# Side-chain requirements of a minibinder against a HEPN domain-containing protein

The starting design was a 79-residue minibinder that laid two helices against a HEPN domain-containing protein from Hyphomicrobiales.

Target sequence: MIPESSGATPFGIFLLADEYLAASRASLVKTRQTLTYGPTRLLAYHSCELFLKTYMRSHGMLIADLRAFQHDLPTMLSAATEMGLQPKKGMLRAFKVLEENNDYVRVRYSLKTDAVRPHAENAITLAEKTRESVRLALNFDEFGNPKGQLWNCPLPADYPVSSPKVIAADA

Starting design: MDENLSREEKRDRLRRLARLVSNKLSDIEWLIRQYRLAARAGAPRGFLEDIRRDIRETIPEYREAVRRYRAALRDYLAS

Co-folded model of the target and the binder:
């Protein structure tokens, strides 16, 4: 019997999703090698996937069933919505466009020559809106920490909390 | 003590409302970007009209968030 990993808890998957979103934001930098912001878009899409999987995991979906979605974000959003997730305006449309373009798969292997910075900004924002929908539904605070004991997965002692600085959290 | 929120509780409320205002503005900006990129790609008029409708519906939500923030700020400054 394979034990379910403690790192595959909803909180653990949420932390990983946040890490990919932060990396996506950090990669939104114009350099001489920057052509279509492919890595930024990929990291943002993967963050979306992990946020949706966080929600489905919290509703009892097994790890094997989560893996079966592969990178099918629209189907993941549909499954999460059937479980009660409330998408923000524009999320369904954005995932439908992503499905039609197949960009989450193609971004790994193909240069999208018409992609511009706003496409990457949209991908980051989609991940941010997906995060917010999931965070609210799971009663996590604005930094992604659980508000109560339902999510009893301790943070590593040296794990940084999400920025930015907030007035009451400065203490 | 229970007659007013503490100064810390009022500050926490202000932080939450400031974040709500920022999030609603971000929603509007995101929908505008969706519109611009779809129009650039030649999307059908109905698709573009759906985005415009979402923007129109989000504006009053943004205005309400701002109203709540301003009320909380006035309350905080009066304490």
């Amino acid at each position: 019997m394979i034990p379910e990993s403690s790192g595959a808890t909803p909180f653990g998957i949420f932390l990983l999703a946040d890490e990919y979103l932060a990396a996506s934001r950090a990669s939104l930098v114009k350099t001489r090698q920057t052509l279509t912001y492919g890595p930024t878009r990929l990291l943002a899409y993967h963050s979306c996937e992990l946020f949706l999987k966080t929600y489905m995991r919290s509703h009892g979906m097994l790890i094997a069933d989560l893996r079966a979605f592969q990178h099918d974000l629209p189907t993941m959003l549909s499954a999460a919505t059937e479980m009660g997730l409330q998408p923000k305006k524009g999320m369904l449309r954005a995932f439908k466009v992503l499905e039609e373009n197949n960009d989450y798969v193609r971004v790994r292997y193909s240069l999208k020559t018409d992609a511009v910075r706003p496409h990457a900004e949209n991908a980051i924002t989609l991940a941010e809106k997906t995060r917010e929908s999931v965070r609210l539904a799971l009663n996590f605070d604005e930094f992604g920490n659980p508000k109560g004991q339902l999510w009893n997965c301790p943070l590593p002692a040296d794990y940084p909390v999400s920025s930015p600085k907030v007035i009451a959290a400065d203490a | 003590m229970d007659e007013n929120l503490s100064r810390e509780e009022k500050r926490d409320r202000l932080r939450r409302l400031a974040r709500l205002v920022s999030n609603k503005l971000s929603d509007i900006e995101w929908l505008i970007r969706q519109y611009r990129l779809a129009a650039r790609a030649g999307a059908p008029r109905g698709f573009l009209e759906d985005i415009r409708r979402d923007i129109r519906e989000t504006i009053p939500e943004y205005r309400e968030a701002v109203r709540r923030y301003r009320a909380a700020l006035r309350d905080y400054l009066a304490s």

All structures and mutational effects described here were computed, not measured.

The binder's first helix supplied most of the interface. Its Trp30 rested against target Gly90, Met91, Asn122, Thr125, Leu126 and Lys129, while its Asp27 formed salt bridges with target Lys88 and Lys129. On either side, binder Arg19 paired with target Glu142, and binder Arg33 hydrogen-bonded to target Asn122 and Thr125. From the second helix, Asp54 and Glu61 formed salt bridges with target Arg93 and Lys89, respectively.

## Round 1: D27G

With D27G, the binder was predicted to rank far below the starting design, which remained the current lead. Binder Asp27 had bridged target Lys88 and Lys129, and the variant could not be placed reliably on the target. Glycine removes the negative charge and also favors helices poorly, so either effect could have contributed.

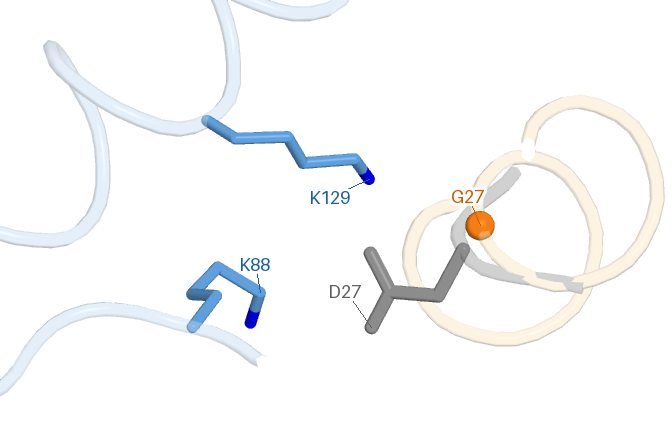
D27G beside target Lys88 and Lys129, with the old side chain in gray, the new residue in orange and target residues in blue. Dashes in these pictures mark polar contacts in a single prediction; the text follows the consensus of the predictions, so the two can differ.

## Round 2: R15A+R33N+E61Q

In terms of predicted binding, R15A+R33N+E61Q made the binder inferior to the current lead. Binder Asn33 traded arginine's hydrogen bonds with target Asn122 and Thr125 for one to the backbone of target Pro118. Binder Gln61 lost the salt bridge to target Lys89, and Ala15 gave up a marginal contact with target Glu142. The cost could not be assigned to any single mutation.

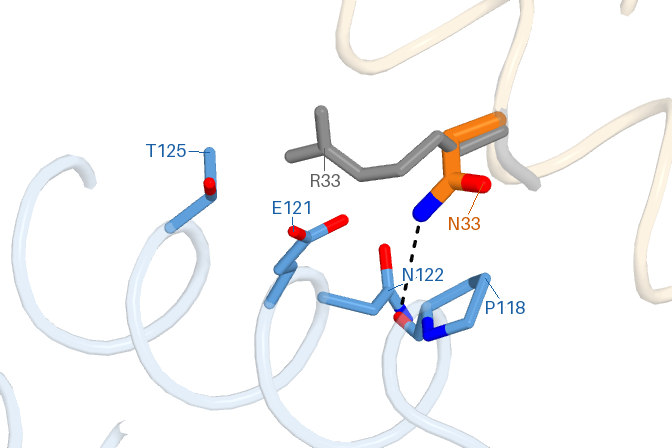
R33N with target Pro118, Glu121, Asn122 and Thr125.

## Round 3: W30L

Modelled binding fell steeply with W30L. Binder Trp30 had spanned the target surface from the Gly90 loop to the helix bearing Thr125 and Lys129, and no dependable binding arrangement emerged for leucine. A smaller, branched side chain probably could not replace the broad face of an aromatic ring.

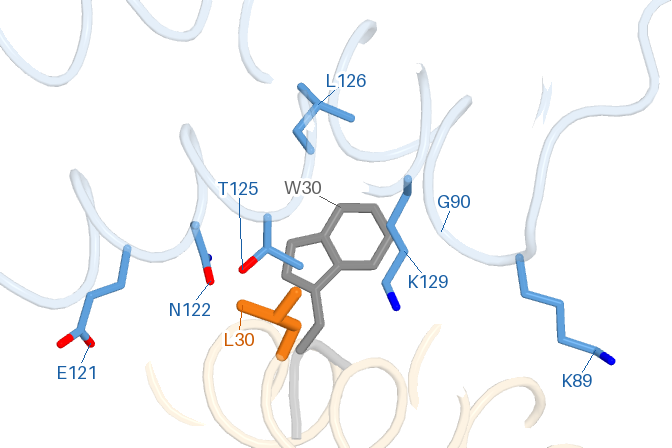
W30L among target residues including Gly90, Thr125, Leu126 and Lys129.

## Round 4: R19Y

R19Y raised the predicted affinity, and the variant became the current lead. Binder Arg19 had formed a salt bridge with target Glu142. Tyrosine still lay against that residue, but it also packed against target Glu132 and hydrogen-bonded to it. Engaging both glutamates apparently outweighed the loss of the charge pair.

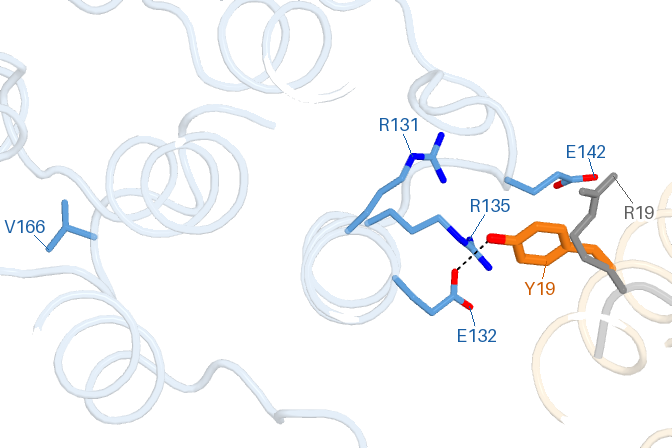
R19Y with target Arg131, Glu132, Arg135 and Glu142.

## Round 5: D27G+R40Q+D54E

D27G+R40Q+D54E was a large predicted regression from the current lead. Binder Asp27 and Asp54 had paired with target Lys129 and Arg93, respectively, while Arg40 had only grazed target Val116. The variant yielded no trustworthy complex. Since D27G alone had done the same, the round revealed little about the other mutations.

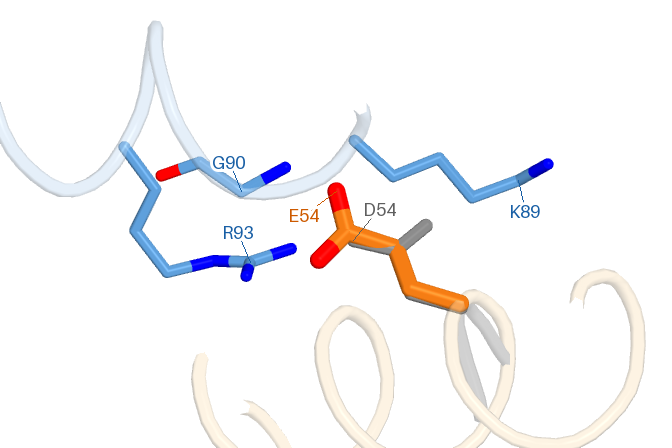
D54E near target Lys89, Gly90 and Arg93.

## Round 6: Y19R+R33Q+L37F

With Y19R+R33Q+L37F, the binder was predicted to rank roughly alongside the current lead, which was retained. Binder Arg19 recovered its salt bridge to target Glu142, Gln33 lost arginine's hydrogen bonds, and Phe37 extended its packing to target Asn122. The binder also shifted, and its Asn23 gained a hydrogen bond to target Glu132. These gains may have offset the losses, including the removal of Tyr19.

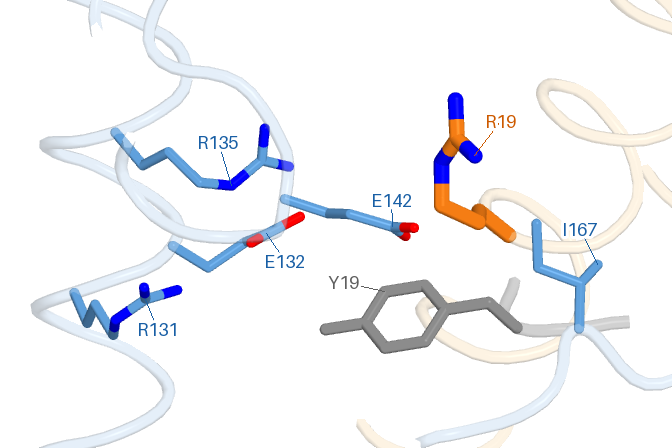
Y19R with target Arg131, Glu132, Arg135 and Glu142.

## Round 7: N23A

N23A was expected to leave the binder inferior to the current lead. Alanine preserved the backbone hydrogen bond with target Lys129 but no longer packed against target Glu132. The longer asparagine side chain therefore seemed useful for reaching this glutamate, which binder Tyr19 also engaged.

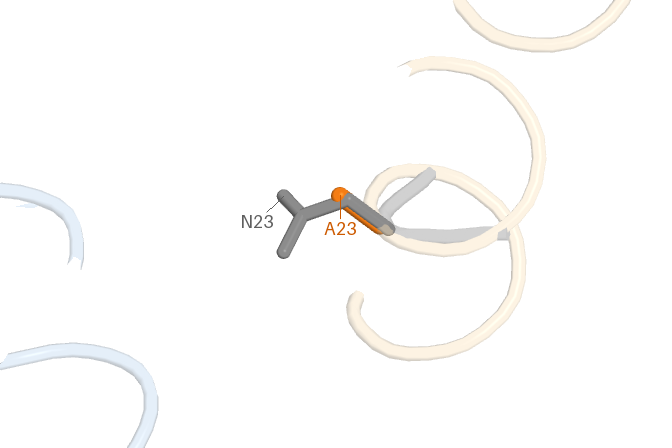
N23A on the binder, with no target residue close enough to be drawn.

## Round 8: W30F+R33N+F47Y

Computed binding went up with W30F+R33N+F47Y, and all three mutations joined R19Y in the current lead. Binder Phe30 covered less of the target than tryptophan had, but still met Gly90, Thr125, Leu126 and Lys129. Binder Asn33 hydrogen-bonded to the backbone of target Pro118, and Tyr47 lay against target Arg93 as phenylalanine had. Nearby, binder Gln34 gained packing against target Arg93, as did Leu37 against target Asn122.

No single mutation could be credited, and R33N had also appeared in the unfavorable combination of round 2. The contrast with W30L nevertheless suggested that an aromatic ring mattered more at position 30 than the full bulk of tryptophan.

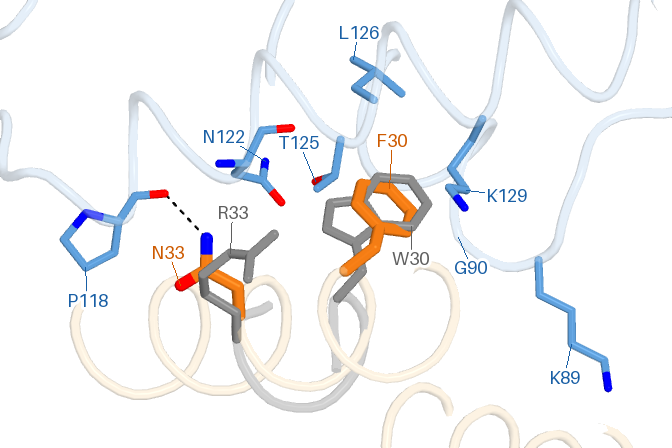
W30F+R33N with target Gly90, Pro118, Asn122, Thr125, Leu126 and Lys129.

## Round 9: E57R

E57R lowered the predicted affinity and was not kept. Binder Glu57 had formed a salt bridge with target Lys89 in the current lead, whereas arginine scarcely reached that lysine. Binder Asp54 also lost its packing against it. A positive charge was probably ill suited to this basic loop.

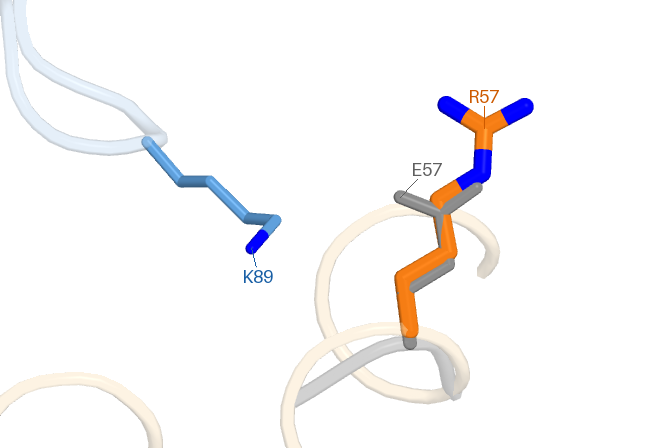
E57R beside target Lys89.

## Round 10: L14A

L14A brought essentially no predicted change, and the current lead kept its leucine. Neither side chain at binder position 14 made a persistent contact with the target. The adjacent Arg15 lost its packing against target Phe143, apparently at little cost.

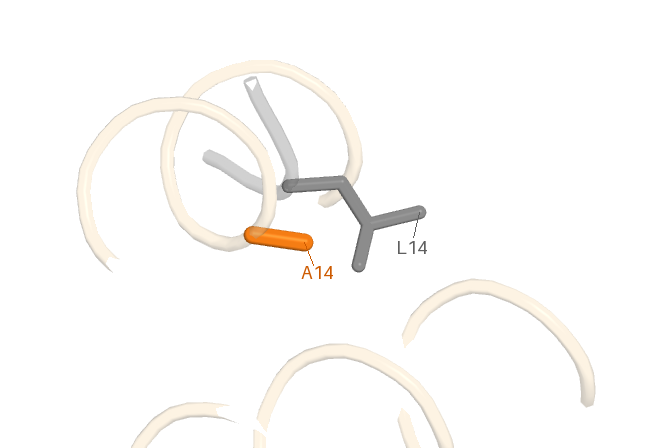
L14A on the binder, with no target residue near enough to show.

## Round 11: R16K+F30M+L31E

With R16K+F30M+L31E, the binder was predicted to rank far below the current lead. Binder Met30 kept contact with target Gly90, Thr125 and Leu126 but not Lys129. Binder Lys16 lost a faint contact with target Glu142, and Glu31 only brushed target Lys89. The salt bridges from binder Asp27 to target Lys88 and from binder Glu61 to target Lys89 also disappeared. The result fitted an aromatic preference at position 30, although the other mutations may have contributed.

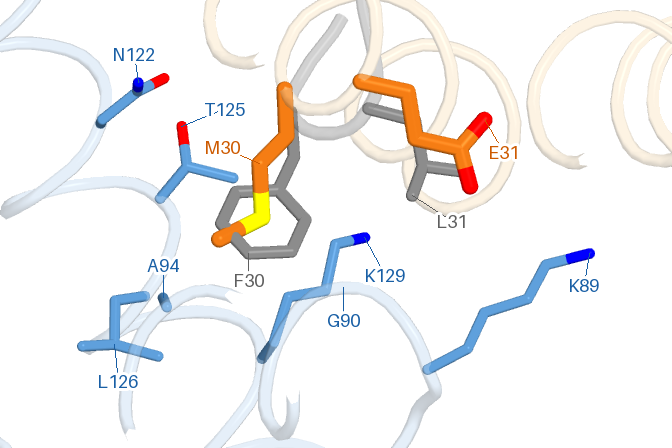
F30M+L31E with target Lys89, Gly90, Thr125, Leu126 and Lys129.

## Round 12: D75S

In modelled binding, D75S left the binder about on par with the current lead, and it was not carried forward. Neither aspartate nor serine at this position, late in the binder's second helix, held a contact with the target, which probably explained the indifference.

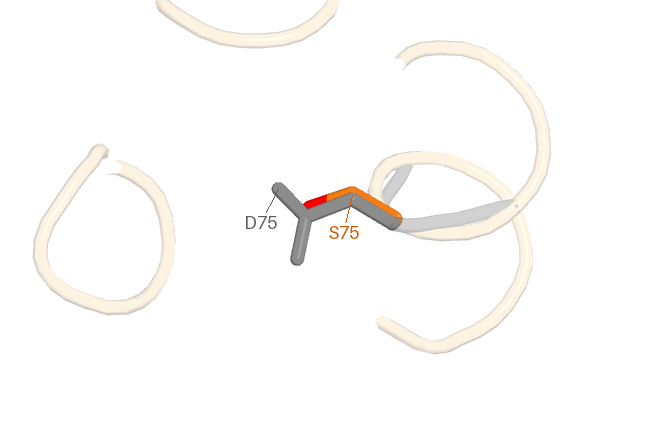
D75S on the binder, with no target residue within drawing range.

## Round 13: R40M+I51V+D54R

Predicted binding dropped sharply with R40M+I51V+D54R, and no credible complex was obtained. Binder Ile51 had packed against target Arg93 and Asp54 had formed a salt bridge with it, whereas Arg40 had been peripheral. Placing arginine at position 54, beside target Lys89 and Arg93, plausibly caused repulsion, but that mutation was not tested alone.

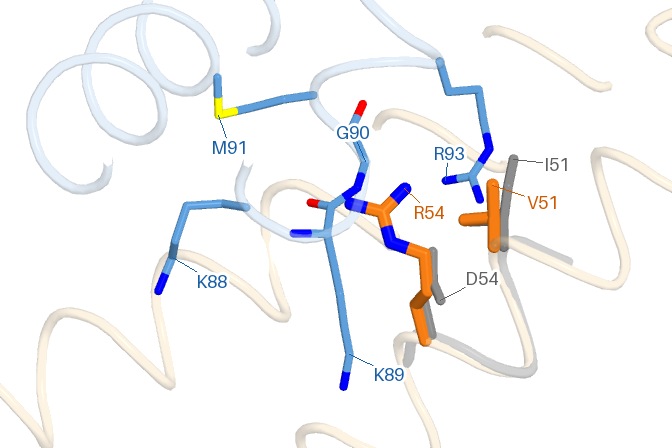
I51V+D54R with target Lys88, Lys89, Gly90, Met91 and Arg93.

## Round 14: L37E

L37E increased the expected affinity and was incorporated into the current lead. Binder Leu37 had rested against target Pro118, His119 and Asn122, whereas glutamate hydrogen-bonded to Asn122. Binder Asn33 gained a hydrogen bond to the same residue, and Gln34 gained packing against target Gly90, although Phe30 lost contact with target Leu126. The amide of target Asn122 appeared to be better served by polar partners than by nonpolar packing.

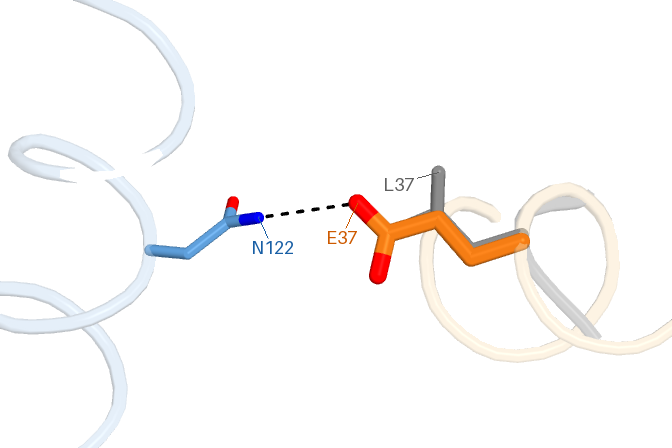
L37E beside target Asn122.

## Round 15: V21I+D54S+Y62R

V21I+D54S+Y62R was computed to be a severe regression from the current lead, leaving the binder's placement uncertain. Binder Val21 and Tyr62 had made no lasting target contact, while Asp54 had packed against target Lys89 and paired with target Arg93. Losing that carboxylate was a plausible cause, though the other mutations might have disturbed the binder's own fold.

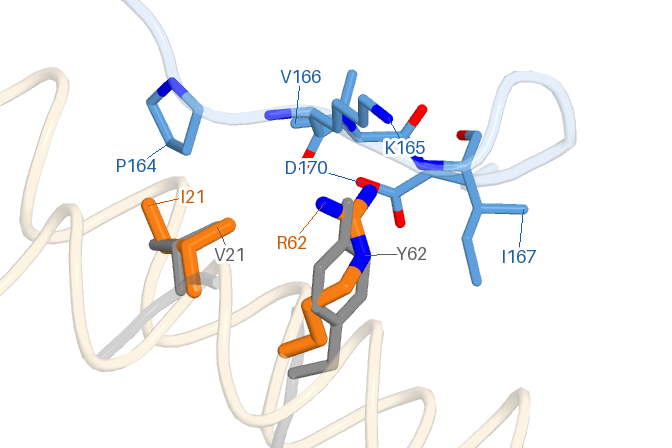
V21I+Y62R with target Pro164, Lys165, Val166, Ile167 and Asp170.

## The final design and what the target favors

The best design was that of round 14, carrying R19Y+W30F+R33N+L37E+F47Y. It was predicted to bind far better than the starting design, and its interface was modelled with confidence.

Final design: MDENLSREEKRDRLRRLAYLVSNKLSDIEFLINQYREAARAGAPRGYLEDIRRDIRETIPEYREAVRRYRAALRDYLAS

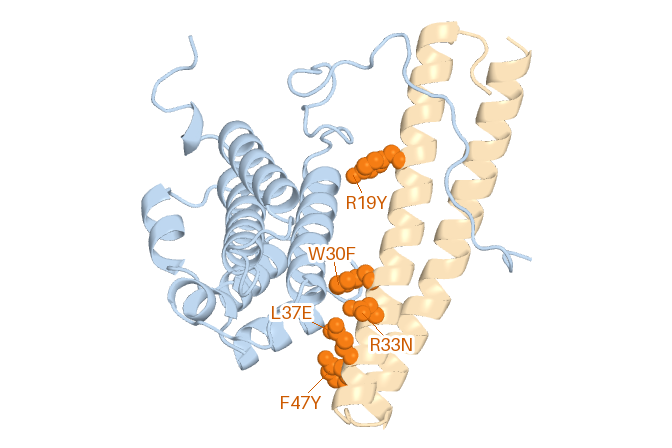
The final complex, with the target in pale blue, the binder in pale orange and side chains that differ from the start as orange spheres.

The predictions favored an aromatic center surrounded by acidic and polar side chains. At binder position 30, phenylalanine or tryptophan suited the surface formed by target Gly90, Thr125 and Lys129. The target's basic residues called for carboxylates: binder Asp27 for Lys88 and Lys129, binder Glu57 and Glu61 for Lys89, and binder Asp54 for Arg93. Single mutations supported this preference at positions 27 and 57, whereas the evidence at 54 and 61 came only from combinations.

On the flanks, the predictions favored binder Tyr19 and Asn23 against target Glu132, and a hydrogen-bonding Glu37, accompanied by Asn33, against target Asn122. Binder Gln34, Tyr47 and Ile51 packed around target Arg93, although their individual contributions were not isolated. The predictions argued against glycine at position 27, alanine at 23, leucine and possibly methionine at 30, and positive charge facing target Lys89 and probably Arg93.